# Reshaping a nanobody against ribosomal protein uL29

The nanobody in this study covers a helical surface near the C-terminus of uL29, a bacterial protein of the large ribosomal subunit. Leucines and small alanines make up most of the patch, with a lysine and a threonine at one end.

Target sequence: MKKKDNLKELRDLSLEQLKAKVKELNEEGMKLRFRKSSGQLDQTHRFGEAKTQLAQAKTVLAEKLASAAG

Starting nanobody: EVQLQASGGGLVQAGGSLRLSCAASRSIANLLLLGWYRQAPGKQRELVASITFFDYRRYPDSVKGRFAISRDNAENTVYLQMNSLKPEDTAVYYCNTLTDSGRVFWGQGTQVTVSS

A model of the two together, with the target as the first chain:
Amino acid sequence: MKKKDNLKELRDLSLEQLKAKVKELNEEGMKLRFRKSSGQLDQTHRFGEAKTQLAQAKTVLAEKLASAAG
Amino acid sequence: EVQLQASGGGLVQAGGSLRLSCAASRSIANLLLLGWYRQAPGKQRELVASITFFDYRRYPDSVKGRFAISRDNAENTVYLQMNSLKPEDTAVYYCNTLTDSGRVFWGQGTQVTVSS
């Protein structure tokens, strides 16, 4: 999924779907960091992809939260 | 339902610093967004800082680099550190929260006055 297409897809999600997406990506990031610190990470490209996906989801979620709070 | 109490306002000289506190009536760990807003007489209320439940912080350009939002989940308190204050920062400051049920609750305001 291209970066531009991922942001568009994320912005189409509902607030609840986006909250779930951020939680999922954050949990994946924690698992990858744990594997890296213990020397078990064998997919270094996945680490970078996970960081990018999480950052994009957090940005969109923060936008939606700010709109809801007004 | 969340009750919020903002405090720490006062009179300060330009260039000075002030820290506002916002105490919540319950745990803030599960609140989706905590925010600080200000309203000067005759102006619309504007956001000056927000922090999400995942510690993503946002600031408008007018205060970026001078204001910092933080929270202490153990004390159920949100803070606004205001540095390099200017007379145009004079306003009533309010805190609010967005709960995970989608409701917004506001605290009472605290006056900040910055003299030249």

At the outset, the binder's CDR1 rests against target L65, CDR2 covers the stretch from target K58 to L65, and CDR3 continues to target A69. Every structure and every effect on binding described here comes from computation, not experiment. Each variant is built on the best design so far, called the current lead, and is compared with it. Swaps always refer to the binder.

## 1. R58L and G102R

Binder R58, in CDR2, only grazes target A62, E63 and A66, while G102, in CDR3, has no steady partner. When R58L and G102R are introduced, the complex is predicted to be tighter.

The new leucine brushes target A66, and the new arginine lies against target L15. Binder D100 gains a salt bridge with target K19 and binder L33 reaches target A66, though binder L98 leaves target A68. A wider footprint may explain the gain, but neither swap can be credited alone. Both are carried forward.

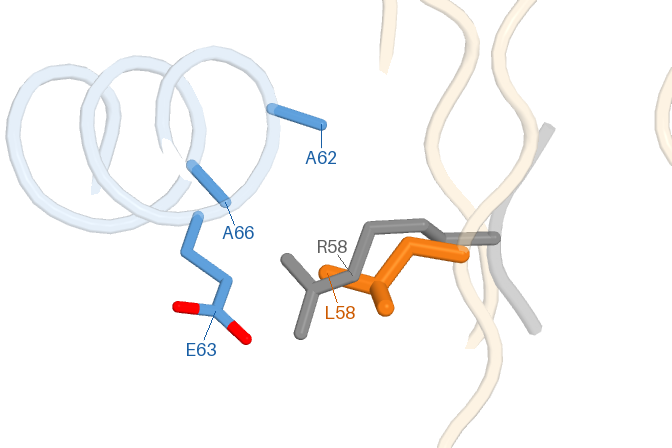
R58L beside target A62, E63 and A66, with the old side chain gray, the new one orange and target residues blue. These views use one predicted model apiece and draw its polar contacts as dashes; only those that persist from model to model count as bonds in the text.

## 2. F53Q and L98N

Binder F53, in CDR2, covers target L61 and L65, and binder L98, in CDR3, also meets L65. Against the target, the F53Q/L98N form is predicted to perform far worse than the current lead.

No reliable bound arrangement emerges. Both swaps put polar amides where hydrophobic groups face target leucines, probably a poor chemical match.

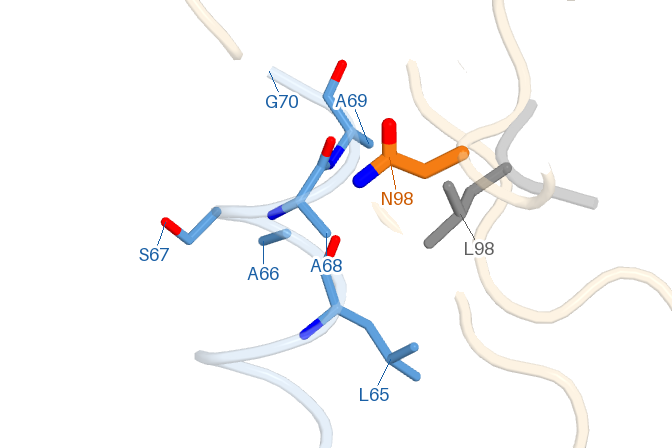
L98N laid onto the earlier design's pose, near target L65, A68 and A69.

## 3. F54Y

Binder F54, in CDR2, lies against target K58 and L61. With F54Y, predicted binding gets better.

The tyrosine keeps both contacts and adds hydrogen bonds to the target backbone at K58 and A62, while binder Y56 loses contact with target K58. The swap adds only a hydroxyl, so the likely benefit is a polar anchor gained without giving up the ring. Y54 joins the current lead.

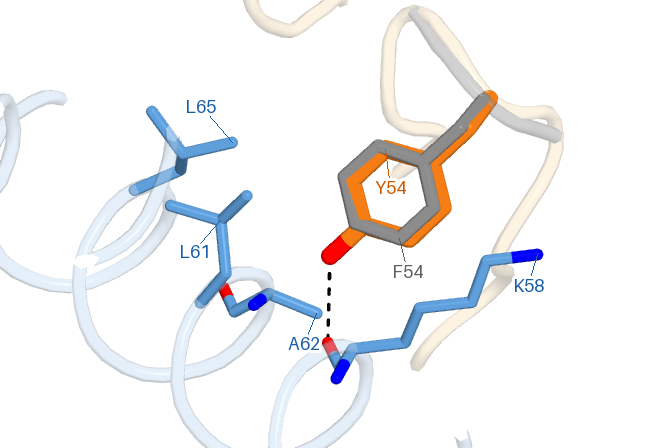
F54Y with target K58, L61, A62 and L65.

## 4. Y54Q and V104T

Binder Y54 now grips the target at K58, L61 and A62, and V104, in CDR3, touches target A69. When Y54Q and V104T are introduced, the modelled complex is much weaker.

The nanobody cannot be placed with confidence. Glutamine can form hydrogen bonds but has no ring, and threonine replaces one of valine's methyls with a hydroxyl. Either loss of nonpolar surface could be responsible.

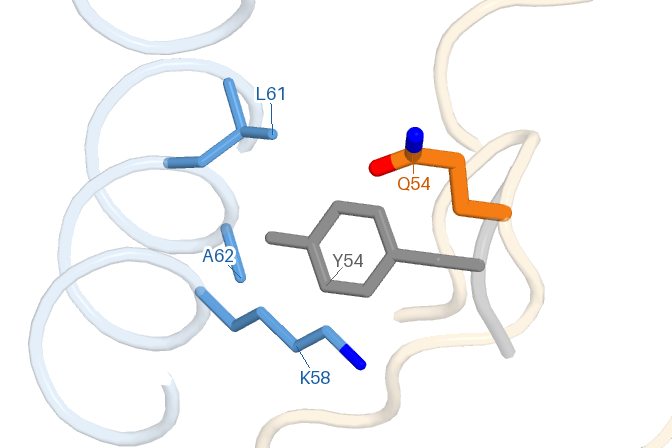
Y54Q with target K58, L61 and A62.

## 5. F53I and N96I

Binder F53 sits on target L61 and L65, while N96, in CDR3, hydrogen-bonds to the backbone of target A69. The F53I/N96I form is computed to perform far worse than the current lead.

Its position on the target is uncertain. Isoleucine can supply neither a flat ring nor a side-chain hydrogen bond, so both swaps may contribute.

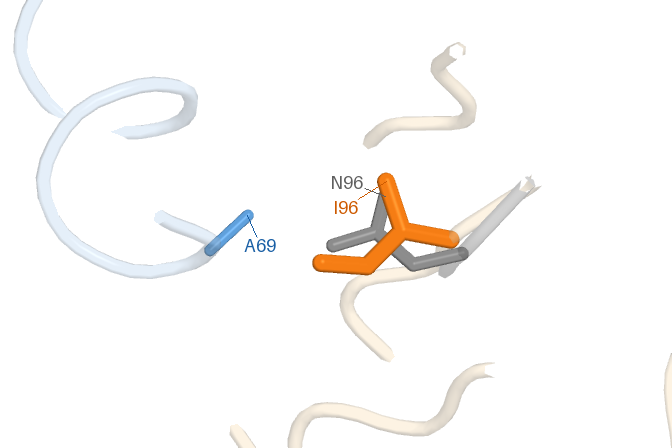
N96I overlaid on the earlier design's pose, beside target A69.

## 6. L33W and Y56N

Binder L33, in CDR1, contacts target L65 and A66. Binder Y56, in CDR2, lies across target T59 and A62 and hydrogen-bonds to that threonine. With L33W and Y56N, expected binding gets much worse.

There is no dependable structure to inspect. Tryptophan may be too bulky against the helix, and asparagine may be too short to replace the tyrosine.

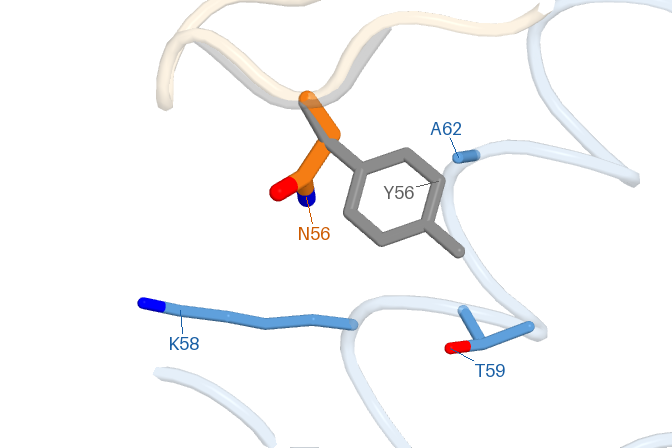
Y56N laid onto the earlier design's pose, with target K58, T59 and A62.

## 7. L33M and V104L

Binder L33 meets target L65 and A66, and binder V104 meets target A69. When L33M and V104L are introduced, the predicted complex is weaker.

The methionine keeps target L65 but trades A66 for A69, which the new leucine also touches. Binder L58 gains target E63, but binder F53 loses target L61 and binder L98 loses target L65. The longer side chains may nudge their neighbours off the target leucines: keeping a position hydrophobic does not guarantee the same fit.

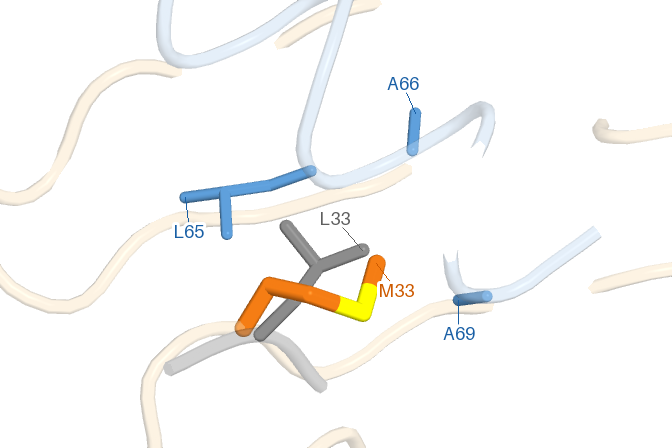
L33M with target L65, A66 and A69.

## 8. S50E and Y56W

Binder S50, in CDR2, just skims target A66, while binder Y56 engages target T59 and A62. Against the target, the S50E/Y56W form is predicted to fall far below the current lead.

No clear binding mode appears. Glutamate may bring an unpaired charge up to an alanine, and tryptophan puts a larger ring system in place of the hydrogen-bonding phenol. Their effects cannot be separated.

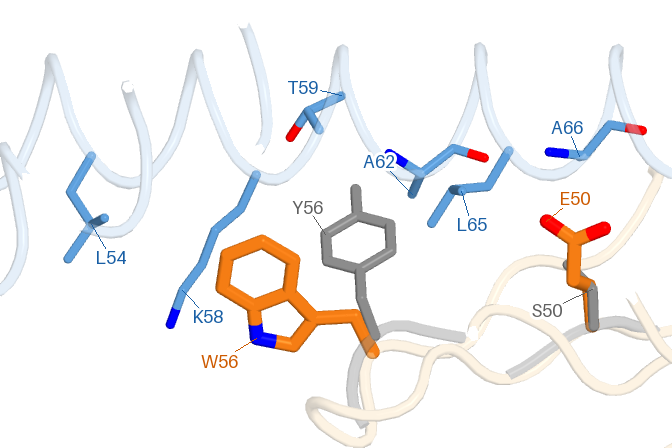
Y56W and S50E overlaid on the earlier design's pose, near target K58, T59, A62 and A66.

## 9. Y56H and R102Y

Binder Y56 hydrogen-bonds to target T59. In the current lead, binder R102 rests on target L15 and forms a salt bridge with target E16. With Y56H and R102Y, computed binding gets far worse.

The bound geometry is unresolved. Tyrosine cannot replace arginine's charge, and histidine offers less surface than the ring it replaces, so the interface may suffer at both sites.

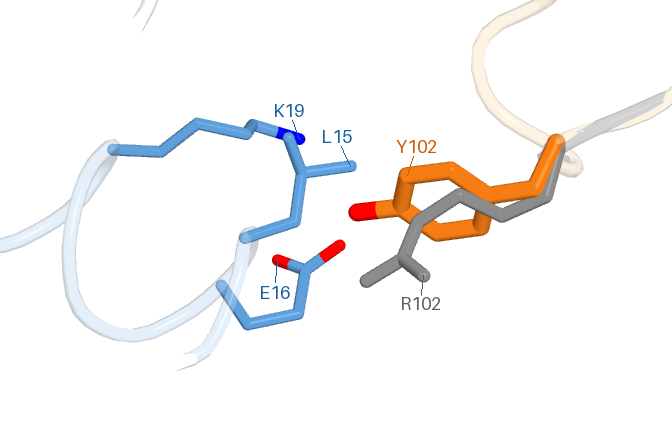
R102Y laid onto the earlier design's pose, with target L15, E16 and K19.

## 10. F53M

The ring of binder F53 spans target L61 and L65. When F53M is introduced, the complex is predicted to be much weaker.

The nanobody has no convincing placement, and here a single swap is responsible. Methionine is hydrophobic but flexible, which suggests that this position needs the broad, rigid shape of an aromatic ring.

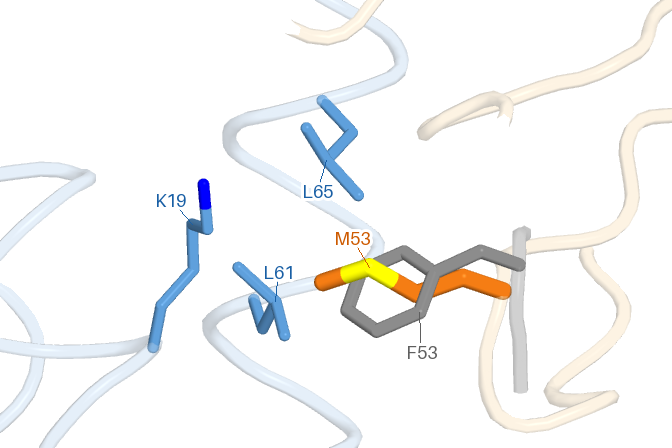
F53M with target K19, L61 and L65.

## 11. L32I and L58M

Binder L32, in CDR1, touches target L65, and binder L58 now rests on target A62. The L32I/L58M form is expected to perform worse than the current lead.

Both new side chains keep the same partners, so the contacts do not explain the decline.

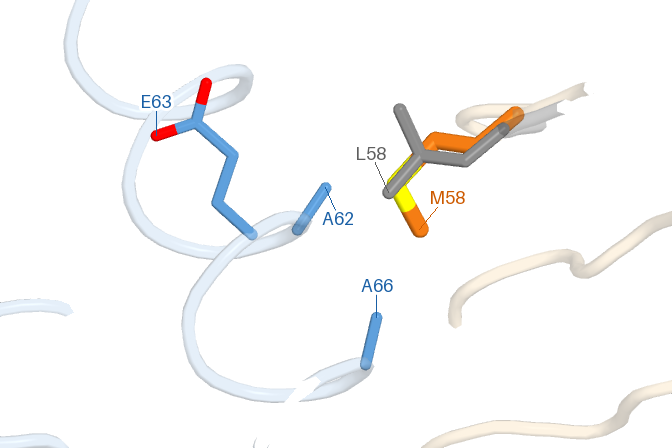
L58M with target A62, E63 and A66.

## 12. T52V and Y54L

Binder T52, in CDR2, sits against target A62 and L65, and binder Y54 bonds to the target backbone at K58 and A62. With T52V and Y54L, modelled binding gets much worse.

No trustworthy complex results. Valine roughly preserves threonine's shape but lacks its hydroxyl, and leucine gives up both ring and hydrogen bonds. Losing the tyrosine anchor is a plausible cause, though T52V may also matter.

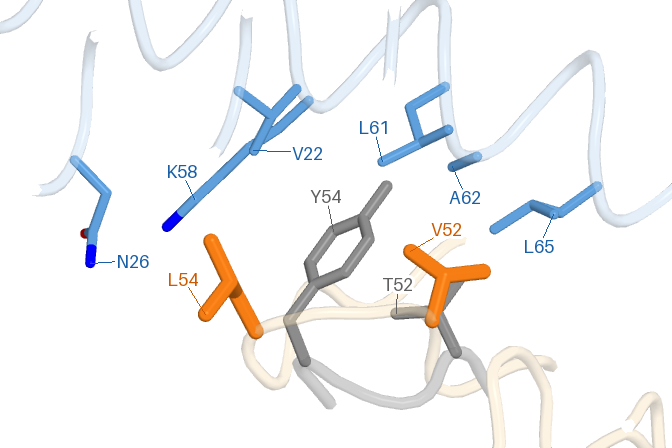
Y54L and T52V near target K58, L61, A62 and L65.

## 13. L33F and L58N

Binder L33 contacts target L65 and A66, and binder L58 contacts target A62. When L33F and L58N are introduced, the computed complex is weaker.

The nanobody adopts a different pose, with the phenylalanine on target A62, E63 and A66 and the asparagine against target R11. The larger ring may not fit the earlier arrangement, or the polar swap may loosen it.

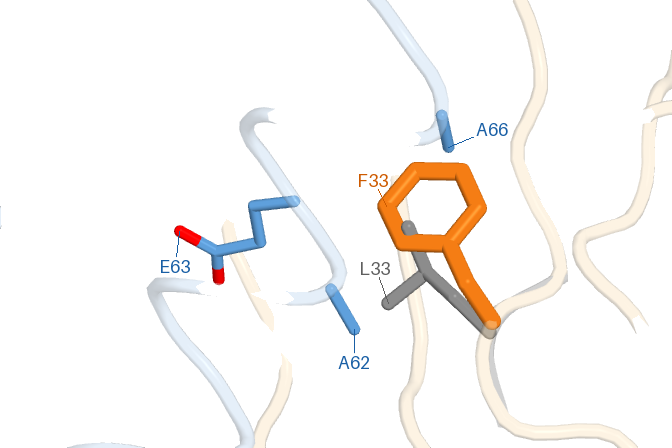
L33F with target A62, E63 and A66, the old binder laid onto the new pose.

## 14. L32Y and Y56F

Binder L32 touches target L65, while binder Y56 covers target T59 and A62 and hydrogen-bonds to the former. Against the target, the L32Y/Y56F form is predicted to perform on a par with the current lead.

The new tyrosine keeps target L65 and also leans on target K19, forming a hydrogen bond to it. The phenylalanine covers target K58, T59 and A62 without the old hydrogen bond. Binder L58 gains target E63, and binder F53 loses target L61. Gains and losses may cancel, and neither swap is kept.

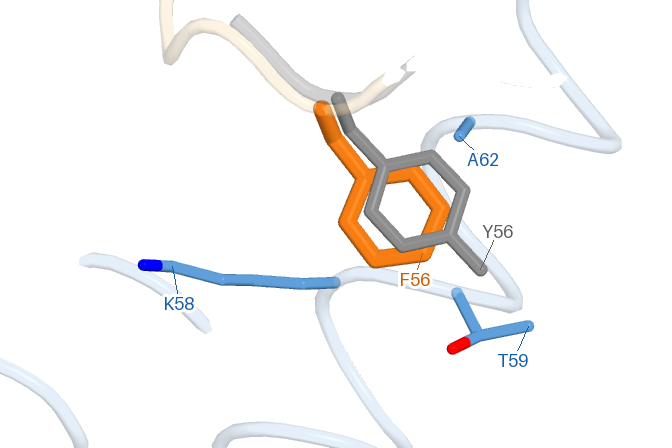
Y56F with target K58, T59 and A62.

## 15. L98E

Binder L98 lies against target L65. With L98E, predicted binding gets far worse.

The variant finds no well-defined position on the target. The nearby surface is largely leucine and alanine, so a glutamate would probably shed water without finding a compensating partner for its charge.

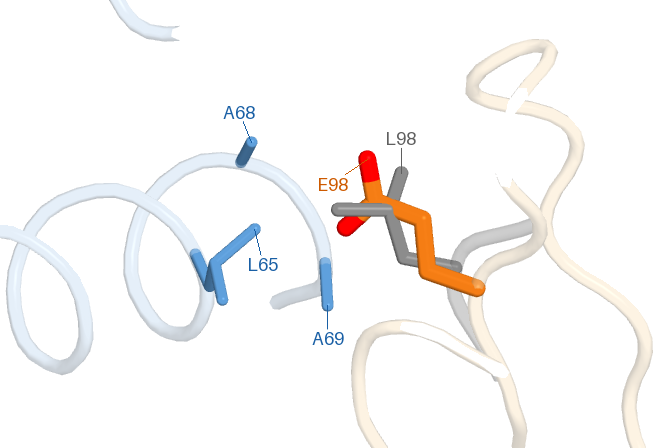
L98E with target L65, A68 and A69.

## 16. F53I and Y54F

Binder F53 covers target L61 and L65, and its neighbour Y54 bonds to the target backbone while touching K58 and L61. When F53I and Y54F are introduced, the modelled complex is weaker.

The isoleucine makes no lasting contact, and the phenylalanine shifts to target K19, V22 and K23 while keeping L61. Binder L32 gains target K19 and binder Y56 gains target K58, but binder L33 leaves target A66 and binder N96 loses its bond to target A69. Changing this CDR2 pair appears to disturb the other loops too.

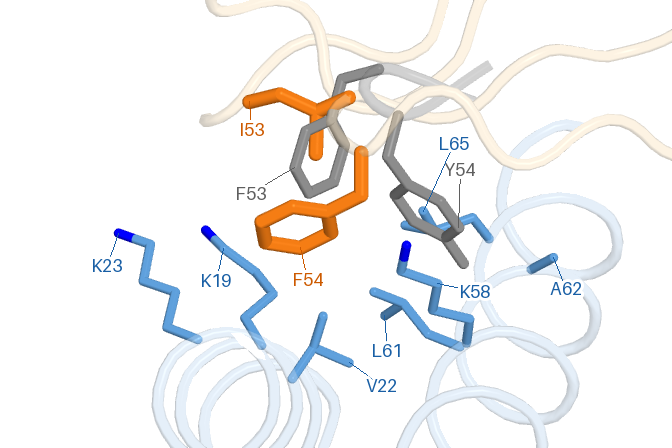
Y54F and F53I near target K19, V22, K23, K58, L61 and L65.

## 17. L33I and F53Y

Binder L33 touches target L65 and A66, and binder F53 touches target L61 and L65. The L33I/F53Y form is predicted to perform better than the current lead.

Both new residues keep those partners, while binder L98 moves from target L65 to A69. No new hydrogen bond appears, and the contacts offer no clear explanation. A subtly better fit, with the ring preserved, is possible. Both swaps are carried forward.

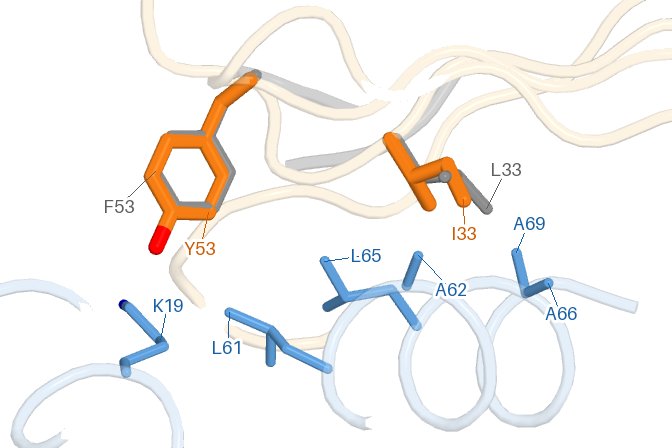
L33I and F53Y near target L61, L65, A66 and A69.

## 18. Y54D and R102N

Binder Y54 holds the target at K58, L61 and A62. Binder R102 touches target L15 and forms a salt bridge with E16, but also sits near the like charge of target K19. With Y54D and R102N, expected binding gets worse.

The pose changes. The aspartate forms a salt bridge with target K58, and the asparagine touches target E16 and hydrogen-bonds to K19. These polar links apparently do not make up for the lost ring, backbone bonds and arginine contacts.

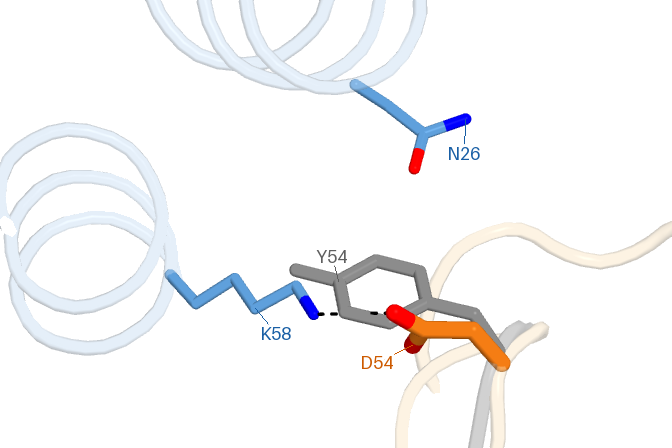
Y54D with target N26 and K58, the old binder laid onto the new pose.

## The resulting design

The best design is variant 17, which carries L33I, F53Y, F54Y, R58L and G102R. It is predicted to bind far better than the starting nanobody, with moderate confidence in the modelled interface.

Final sequence: EVQLQASGGGLVQAGGSLRLSCAASRSIANLLILGWYRQAPGKQRELVASITYYDYRLYPDSVKGRFAISRDNAENTVYLQMNSLKPEDTAVYYCNTLTDSRRVFWGQGTQVTVSS

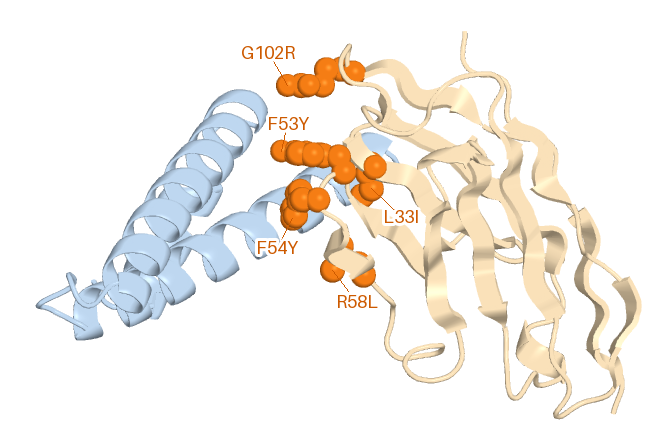
The whole final complex, with the target pale blue, the binder pale orange and side chains that differ from the start as orange spheres.

## What this target wants from a binder

The predictions favor aromatic CDR2 side chains along the target helix from K58 to L65. Binder position 53 does best with phenylalanine or tyrosine over target L61 and L65. At binder position 54, tyrosine is preferred, probably because it also bonds to the target backbone. Binder position 56 suits tyrosine against target T59 and A62, with phenylalanine tolerated alongside L32Y.

Around these rings, the predictions favor medium-sized aliphatic residues: binder L32, I33, L58, L98 and V104 together cover target A62, L65, A66 and A69. The best design also keeps binder T52 against the helix, framework Y37 against target G70, binder N96 bonded to the backbone of target A69, and binder R102 paired with target E16. None of these is tested alone.

The clearest things to avoid, each predicted from a single swap, are losing the ring at binder position 53 and placing a negative charge at 98. Paired swaps also argue, less directly, against longer or bulkier residues at binder position 33, nonaromatic residues at 54, and removal of the arginine at 102.